Designing a nanobody against a Ktedonobacter ferredoxin

The target is ferredoxin from Ktedonobacter, or possibly one domain of it: MHEPIIESHLQQYTQACNYCHAVCEQTLHYCLHKGGRLLQGDCVQALIDCSQICQLTQDLTLRQSPLQERARDLCAEACHRCTQTCQQFQEDAQMHACANMCQQCATACQ

The starting nanobody, numbered sequentially along its chain, is: QVQLQESGGGLVQAGGSLRLSCAASGSSLDFNVAGWYRQAPGKQRELVAAITIFGFPSYANSVKGRFTISRDNAANTVYLQMNSLKPEDTAVYYCNVLLEDGGGRIHDYWGQGTQVTVSS

Here is the predicted structure of the unmutated complex.
Amino acid sequence: MHEPIIESHLQQYTQACNYCHAVCEQTLHYCLHKGGRLLQGDCVQALIDCSQICQLTQDLTLRQSPLQERARDLCAEACHRCTQTCQQFQEDAQMHACANMCQQCATACQ
Amino acid sequence: QVQLQESGGGLVQAGGSLRLSCAASGSSLDFNVAGWYRQAPGKQRELVAAITIFGFPSYANSVKGRFTISRDNAANTVYLQMNSLKPEDTAVYYCNVLLEDGGGRIHDYWGQGTQVTVSS
Repeated sequence: MHEPIIESHLQQYTQACNYCHAVCEQTLHYCLHKGGRLLQGDCVQALIDCSQICQLTQDLTLRQSPLQERARDLCAEACHRCTQTCQQFQEDAQMHACANMCQQCATACQ
Repeated sequence: QVQLQESGGGLVQAGGSLRLSCAASGSSLDFNVAGWYRQAPGKQRELVAAITIFGFPSYANSVKGRFTISRDNAANTVYLQMNSLKPEDTAVYYCNVLLEDGGGRIHDYWGQGTQVTVSS
């Protein structure tokens, strides 16, 4: 089985949030352990915010909460900011991958 | 000790295809982003593609739609499928992985590179 049993835009929201959350967590770990310029500016804060908001949005969407649309709006903003901060380090494979995932999530939540 | 060995480069006509492989020994790729970089003569090394631990790829704009990065964690190997090759793709291609050392720091590891030459 190469695809999920349920293929809806709602499934696409939750998959995007799930994967973005995971990549942001790994990227946060990466930044904290590599150090240097990755610890300066807004990068760490943007990663933490994006990770937490993506998890929240996934949960609210899965439960069909009346808050889910506002959560997706917030998630799109957090993912966009995270994309911009990670793009400052485009030569770094981890940061490039993270920026791409955050961009996909921002698009999916719009 | 981590060692990366690239293979699969060579001479190919424009429009052709090559598949690069990067085999890792001395560590598992399970916990790292892996990437392919390239360096043409007189240019800085540039990121071509990266793939997350979860298998999600990202690509430089110059190669989107033509190149596909993938990973096989059981084989401890990362691949770069390069289709519709152009002379501008001529470069030495390097595999890169990001690994945590025993002290908790993350370091880049690089292979020796494999030459890709695309003729007109």

All structures here are modelled, so every effect on binding is a prediction rather than a measurement.

What does G104D do in the nanobody's CDR3 loop? It is predicted to be tolerated, with no gain, so the starting design remains the incumbent, the best so far. Glycine and aspartate both hydrogen-bond to target His33 through their backbone, a contact that needs no particular side chain.

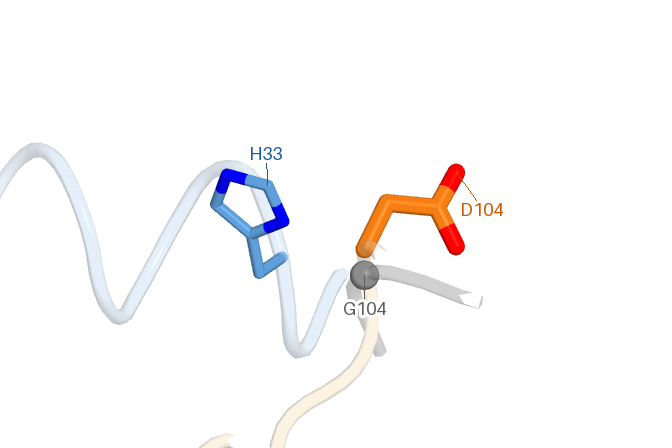
G104D beside target His33, with the old side chain in gray, the new one in orange and target residues in blue. Dashes in these pictures mark polar contacts in a single prediction; the discussion ignores those that don't recur across predictions.

How does I106P, also in CDR3, fare? Predicted binding is about the same, and isoleucine stays. Ile106 rests against target Tyr30 and His33. Proline keeps both contacts and also reaches target Lys34, which suggests that either nonpolar shape can cover this helical patch.

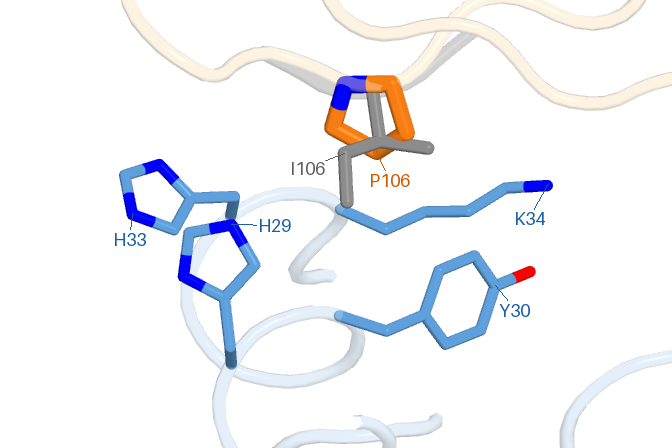
I106P with target His29, Tyr30, His33 and Lys34.

What follows from F56G in CDR2? This candidate is predicted to be tolerated, but does not displace the incumbent. The phenyl ring lies against target Tyr19 and Met101, whereas glycine only grazes target Asn100 and Met101. Binder Ile106 gains a contact with target His29, which may offset the loss, or the ring may simply contribute little here.

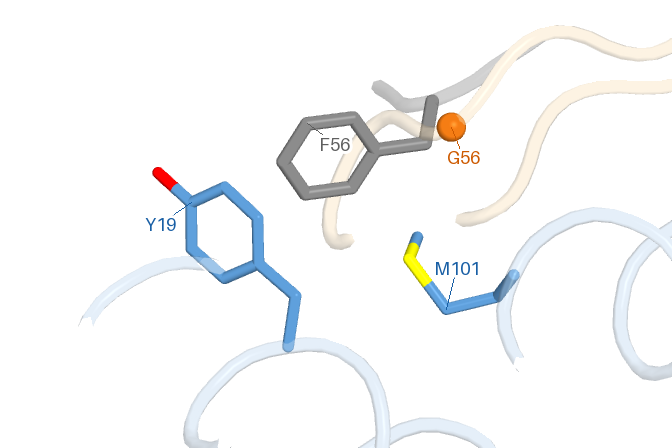
F56G with target Tyr19 and Met101.

What about G35N in CDR1 together with P57I in CDR2? The pair is predicted to be severely damaging and is discarded. Binder Gly35 and Pro57 only brush target Ala93 and Asn100, respectively, and the candidate has no reliable bound arrangement. Asparagine might crowd the interface, or losing proline might reshape the loop, but the two effects cannot be separated.

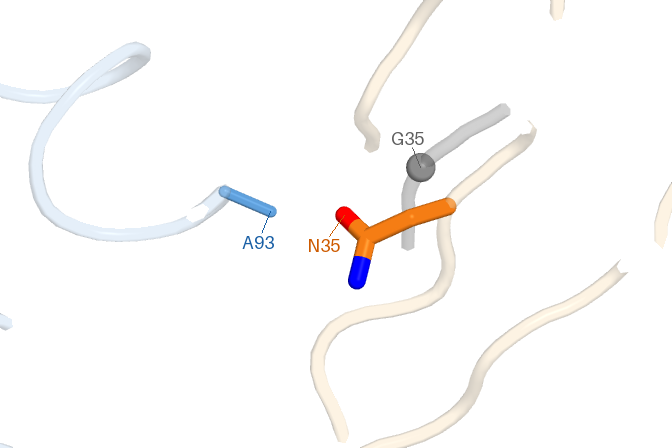
G35N near target Ala93.

How does CDR2 respond to S58N? The substitution is predicted to impair binding sharply and is dropped. Ser58 hydrogen-bonds to target His96 and fits against it and target Asn100. With asparagine, the complex cannot be modelled with confidence. An amide can also form hydrogen bonds, but it is larger and may not fit the same geometry.

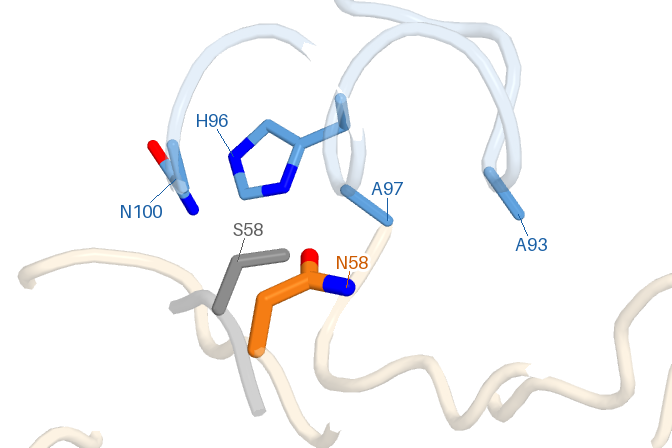
S58N with target Ala93, His96, Ala97 and Asn100.

What is the effect of V33Y in CDR1? It is predicted to be highly damaging, so valine stays. Val33 sits against target Ala93 and Gln94, while the tyrosine candidate finds no convincing way to dock. The likely reason is too little room for an aromatic ring so close to the target helix.

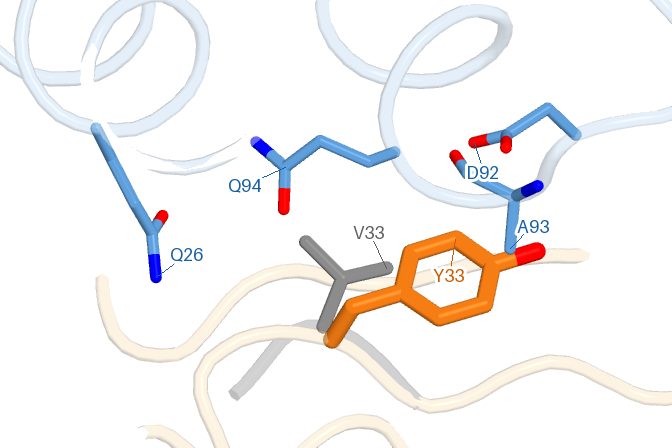
V33Y laid onto the earlier design's pose, with target Gln26, Asp92, Ala93 and Gln94.

And A50R, in CDR2? Binding is predicted to be greatly impaired, and the incumbent stands. The methyl group of Ala50 meets target Ala93, and two such short side chains bring the backbones close together. Arginine yields no dependable complex, plausibly because it forces bulk and charge into a tight nonpolar contact.

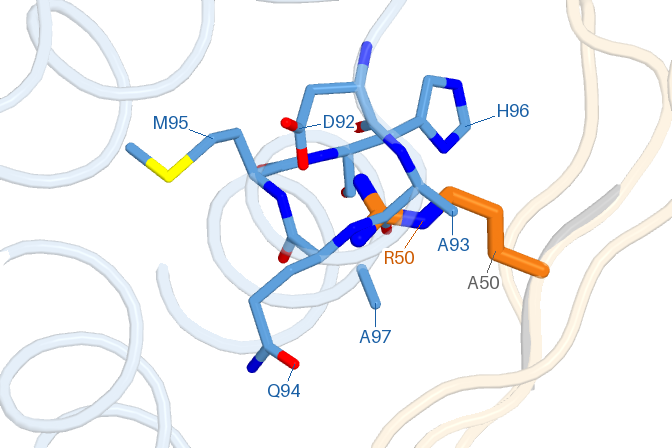
A50R laid onto the earlier design's pose, with target residues Asp92 through Ala97.

Back in CDR2, what does S58G do? It is predicted to be severely damaging and is rejected. Glycine has no hydroxyl to offer target His96, and no trustworthy pose emerges. Since both a larger and a smaller residue fare badly, serine's combination of compact size and hydrogen bonding seems to matter.

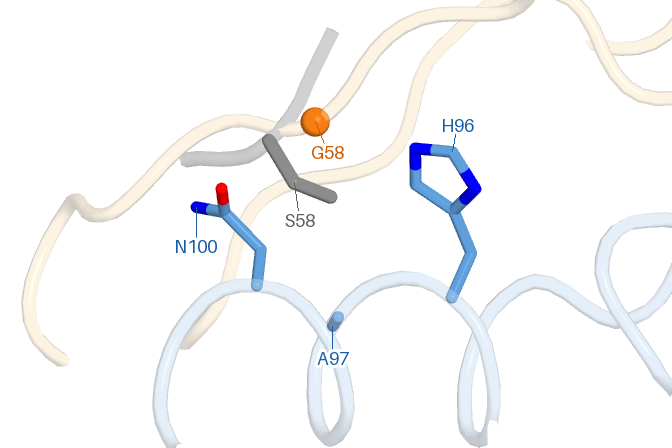
S58G with target His96, Ala97 and Asn100.

What happens next door with Y59Q? The substitution is predicted to be tolerated, without earning a place. Tyrosine and glutamine both merely skim target His96, so this position appears peripheral. Binder Val33 picks up target Ala97 and binder Phe54 picks up target Tyr19, with no evident benefit.

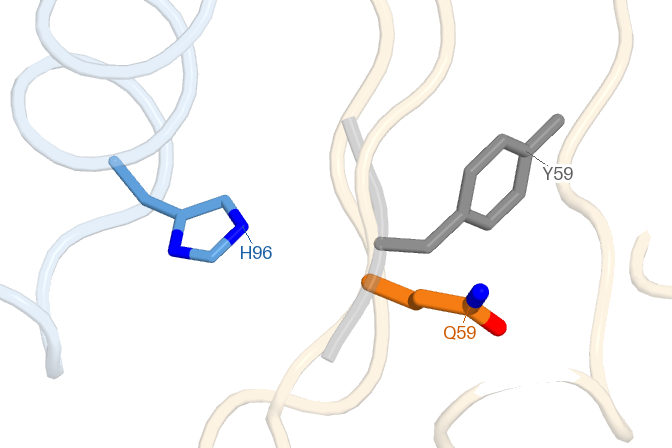
Y59Q near target His96.

How does F54L in CDR2 compare? It is predicted to improve binding, and this candidate becomes the incumbent. Phenylalanine contacts target Ala22 and Val23, while leucine keeps only Ala22. A smaller hydrophobic side chain might settle more easily against this helix, but the contacts alone do not explain the gain.

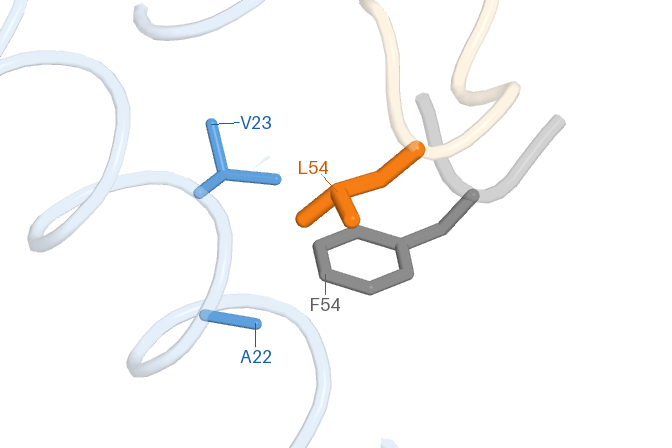
F54L with target Ala22 and Val23.

What comes of combining V33A in CDR1 with L98W in CDR3? Together they are predicted to be advantageous, and both are carried forward. Ala33 keeps valine's contact with target Gln94 but gives up target Ala93. Trp98 lies against target Tyr30, as leucine does, and adds a hydrogen bond to Gln94, which its ring NH is able to donate. Either substitution, or both, could be responsible.

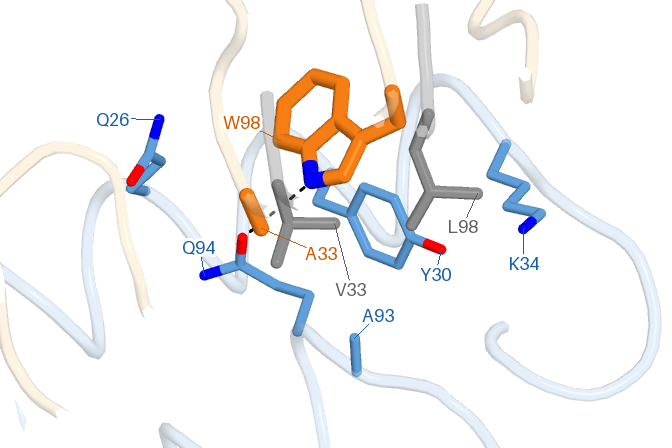
V33A and L98W with target Gln26, Tyr30, Lys34, Ala93 and Gln94.

Does R105K in CDR3 make a difference? Predicted binding is essentially unchanged, and arginine stays. Arg105 makes only glancing contact with target His33, and lysine has no lasting contact at all. The swap preserves the positive charge at a position that seems to do little.

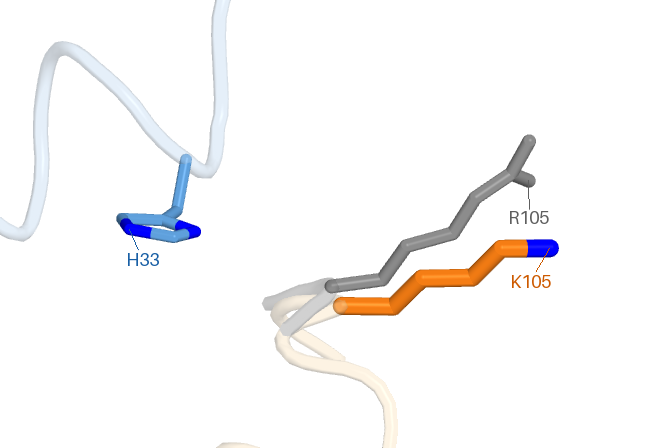
R105K near target His33.

What does W98N do in the same loop? It is predicted to improve binding and gives a new incumbent. Asparagine gives up tryptophan's hydrogen bond to target Gln94, but bonds to target Tyr30 and Lys34 while still nestling against Tyr30. Its amide can both donate and accept hydrogen bonds, which may suit these polar neighbors better than a bulky ring. The gain comes even though binder Asp108 loses its salt bridge to Lys34 and binder Leu47 loses contact with target Ala93.

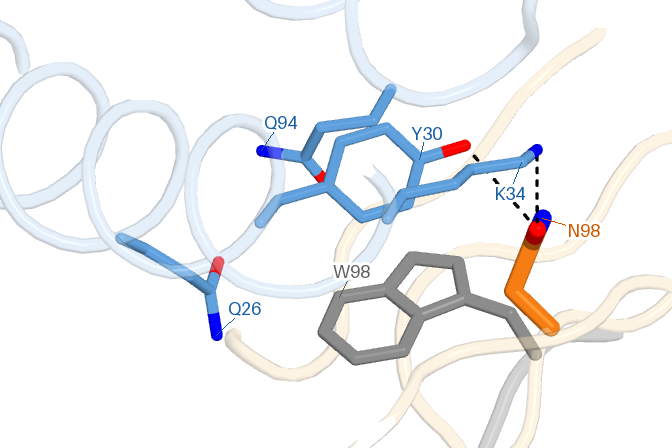
W98N with target Gln26, Tyr30, Lys34 and Gln94.

How do I53S in CDR2 and G104L in CDR3 fare together? They are predicted to be tolerated, and neither is kept. Serine exchanges isoleucine's packing against target Gln26 for a hydrogen bond, and Leu104 retains the backbone bond to target His33. Binder Glu100 also bonds to His33, and the lost contacts of binder Leu47 and Asp108 return. Extra contacts evidently need not mean a better design.

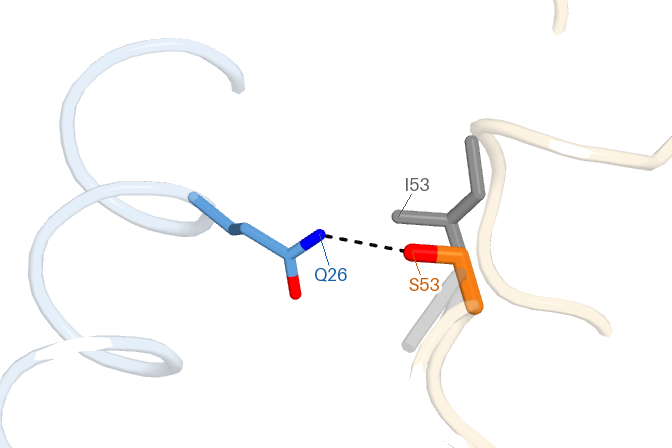
I53S with target Gln26.

What if G104L is paired with R105K? The predicted effect is neutral, leaving the incumbent in place. Position 104 still holds target His33 through its backbone, and lysine, like arginine, only brushes that histidine. Neither new side chain appears to take on a job.

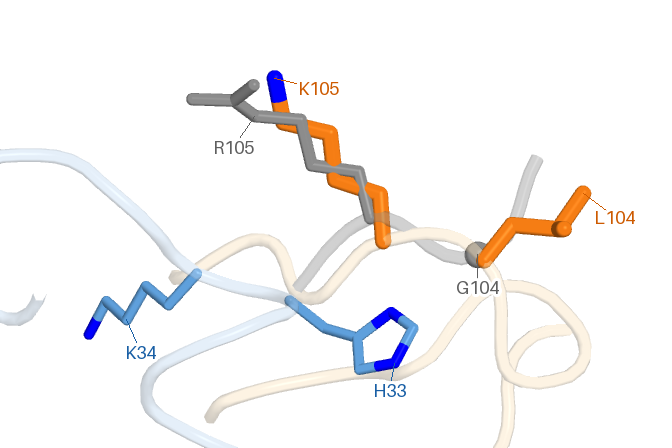
G104L and R105K with target His33 and Lys34.

And R105K alone, now with Asn98 in the binder? It is predicted to be tolerated but is not adopted. Lysine comes lightly against target Lys34 as well as the His33 that arginine grazes, contacts probably too slight to matter.

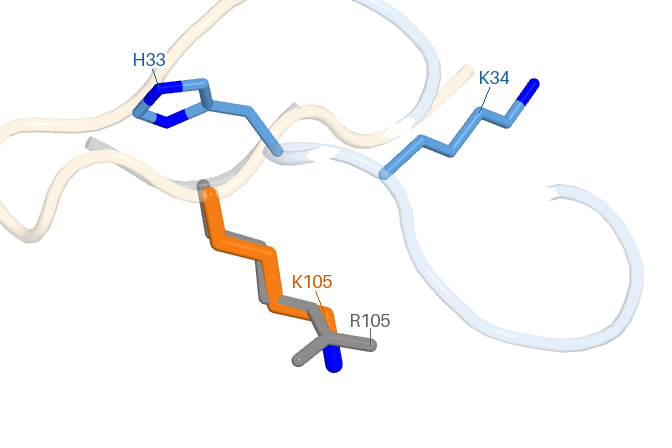
R105K with target His33 and Lys34.

What results from T52H with F56G, both in CDR2? This candidate is predicted to impair binding and is set aside. Thr52 only skirts target Gln26, Gln94 and Ala97, whereas histidine hydrogen-bonds to both glutamines and presses on target Val23 and Gln26. Glycine, however, forfeits Phe56's contacts with target Tyr19, Val23 and Met101. Binder Ser58 also loses its packing on target His96 and Ala97 and its bond to the Ala97 backbone, although binder Leu47 and Asp108 gain contacts. The loop may have shifted unfavorably. F56G was tolerated alone, but in an earlier design, so the blame cannot be assigned to histidine with certainty.

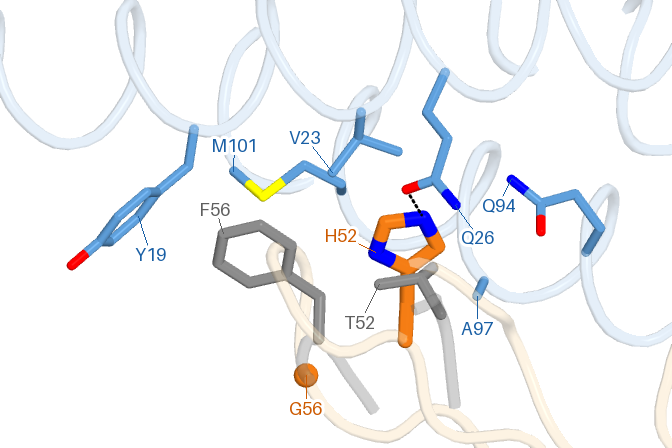
T52H and F56G with target Tyr19, Val23, Gln26, Gln94, Ala97 and Met101.

What does H107D bring to CDR3? It is predicted to leave binding much as it is, so histidine stays. Neither residue makes sustained contact with the target, which probably explains why the added negative charge has so little effect.

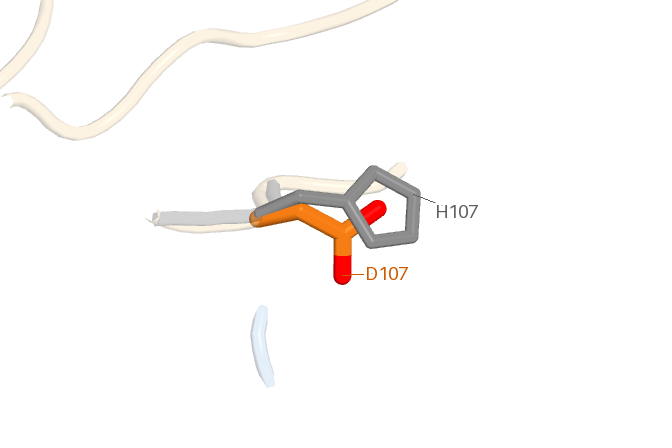
H107D, with no target residue close enough to be drawn.

How does G104L do by itself? It is predicted to be tolerated, and the incumbent holds. The backbone bond to target His33 persists, and binder Gly103 adds another. Glycine, aspartate and leucine all make the same bond from position 104, suggesting that placement matters more than the side chain.

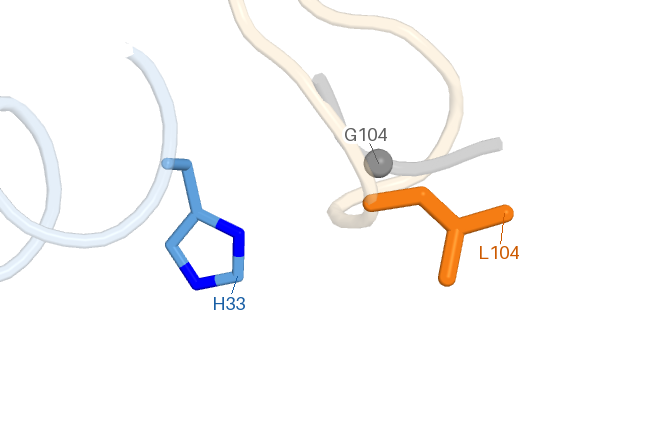
G104L with target His33.

The best design carries V33A, F54L and L98N, the last reached by way of tryptophan. It is predicted to bind far better than the starting nanobody, with a confidently modelled interface: QVQLQESGGGLVQAGGSLRLSCAASGSSLDFNAAGWYRQAPGKQRELVAAITILGFPSYANSVKGRFTISRDNAANTVYLQMNSLKPEDTAVYYCNVNLEDGGGRIHDYWGQGTQVTVSS

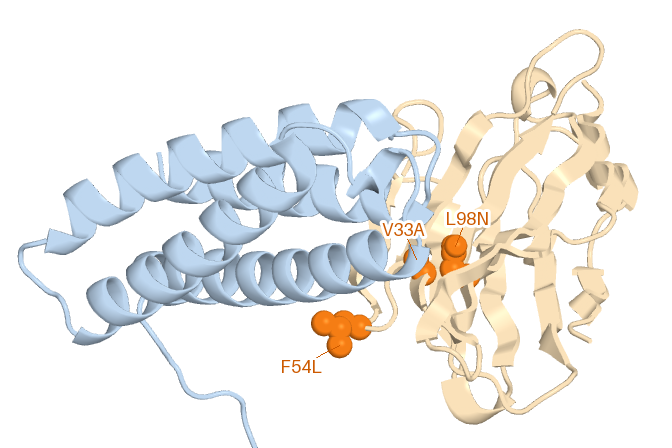
The final complex, with the target in pale blue, the binder in pale orange and side chains that differ from the start as orange spheres.

What, then, does this target want from a binder? Around target Ala93, Gln94, His96 and Ala97, the predictions favor small side chains: alanine at binder positions 33 and 50, and serine at 58, which hydrogen-bonds to His96 and the Ala97 backbone. The binder's framework helps here, with Tyr37 bonding to the backbone of target Glu91 and Ala93, and Leu47 resting on His96. Substitutions to avoid are tyrosine at 33, arginine at 50, asparagine or glycine at 58, and the pairs G35N with P57I and T52H with F56G.

Along the target helix running from Tyr19 to Lys34, the predictions favor leucine over phenylalanine at binder position 54, which in the final model joins binder Ile53 against target Gln26. They also favor a compact polar asparagine at binder position 98, bonding to target Tyr30 and Lys34. Binder Phe56 covers target Tyr19, Val23 and Met101, though it appears dispensable in the starting design. A nonpolar residue at binder position 106 covers target Tyr30, His33 and Lys34, while the CDR3 backbone holds His33. The side chains tried at binder positions 59, 104, 105 and 107 make little predicted difference.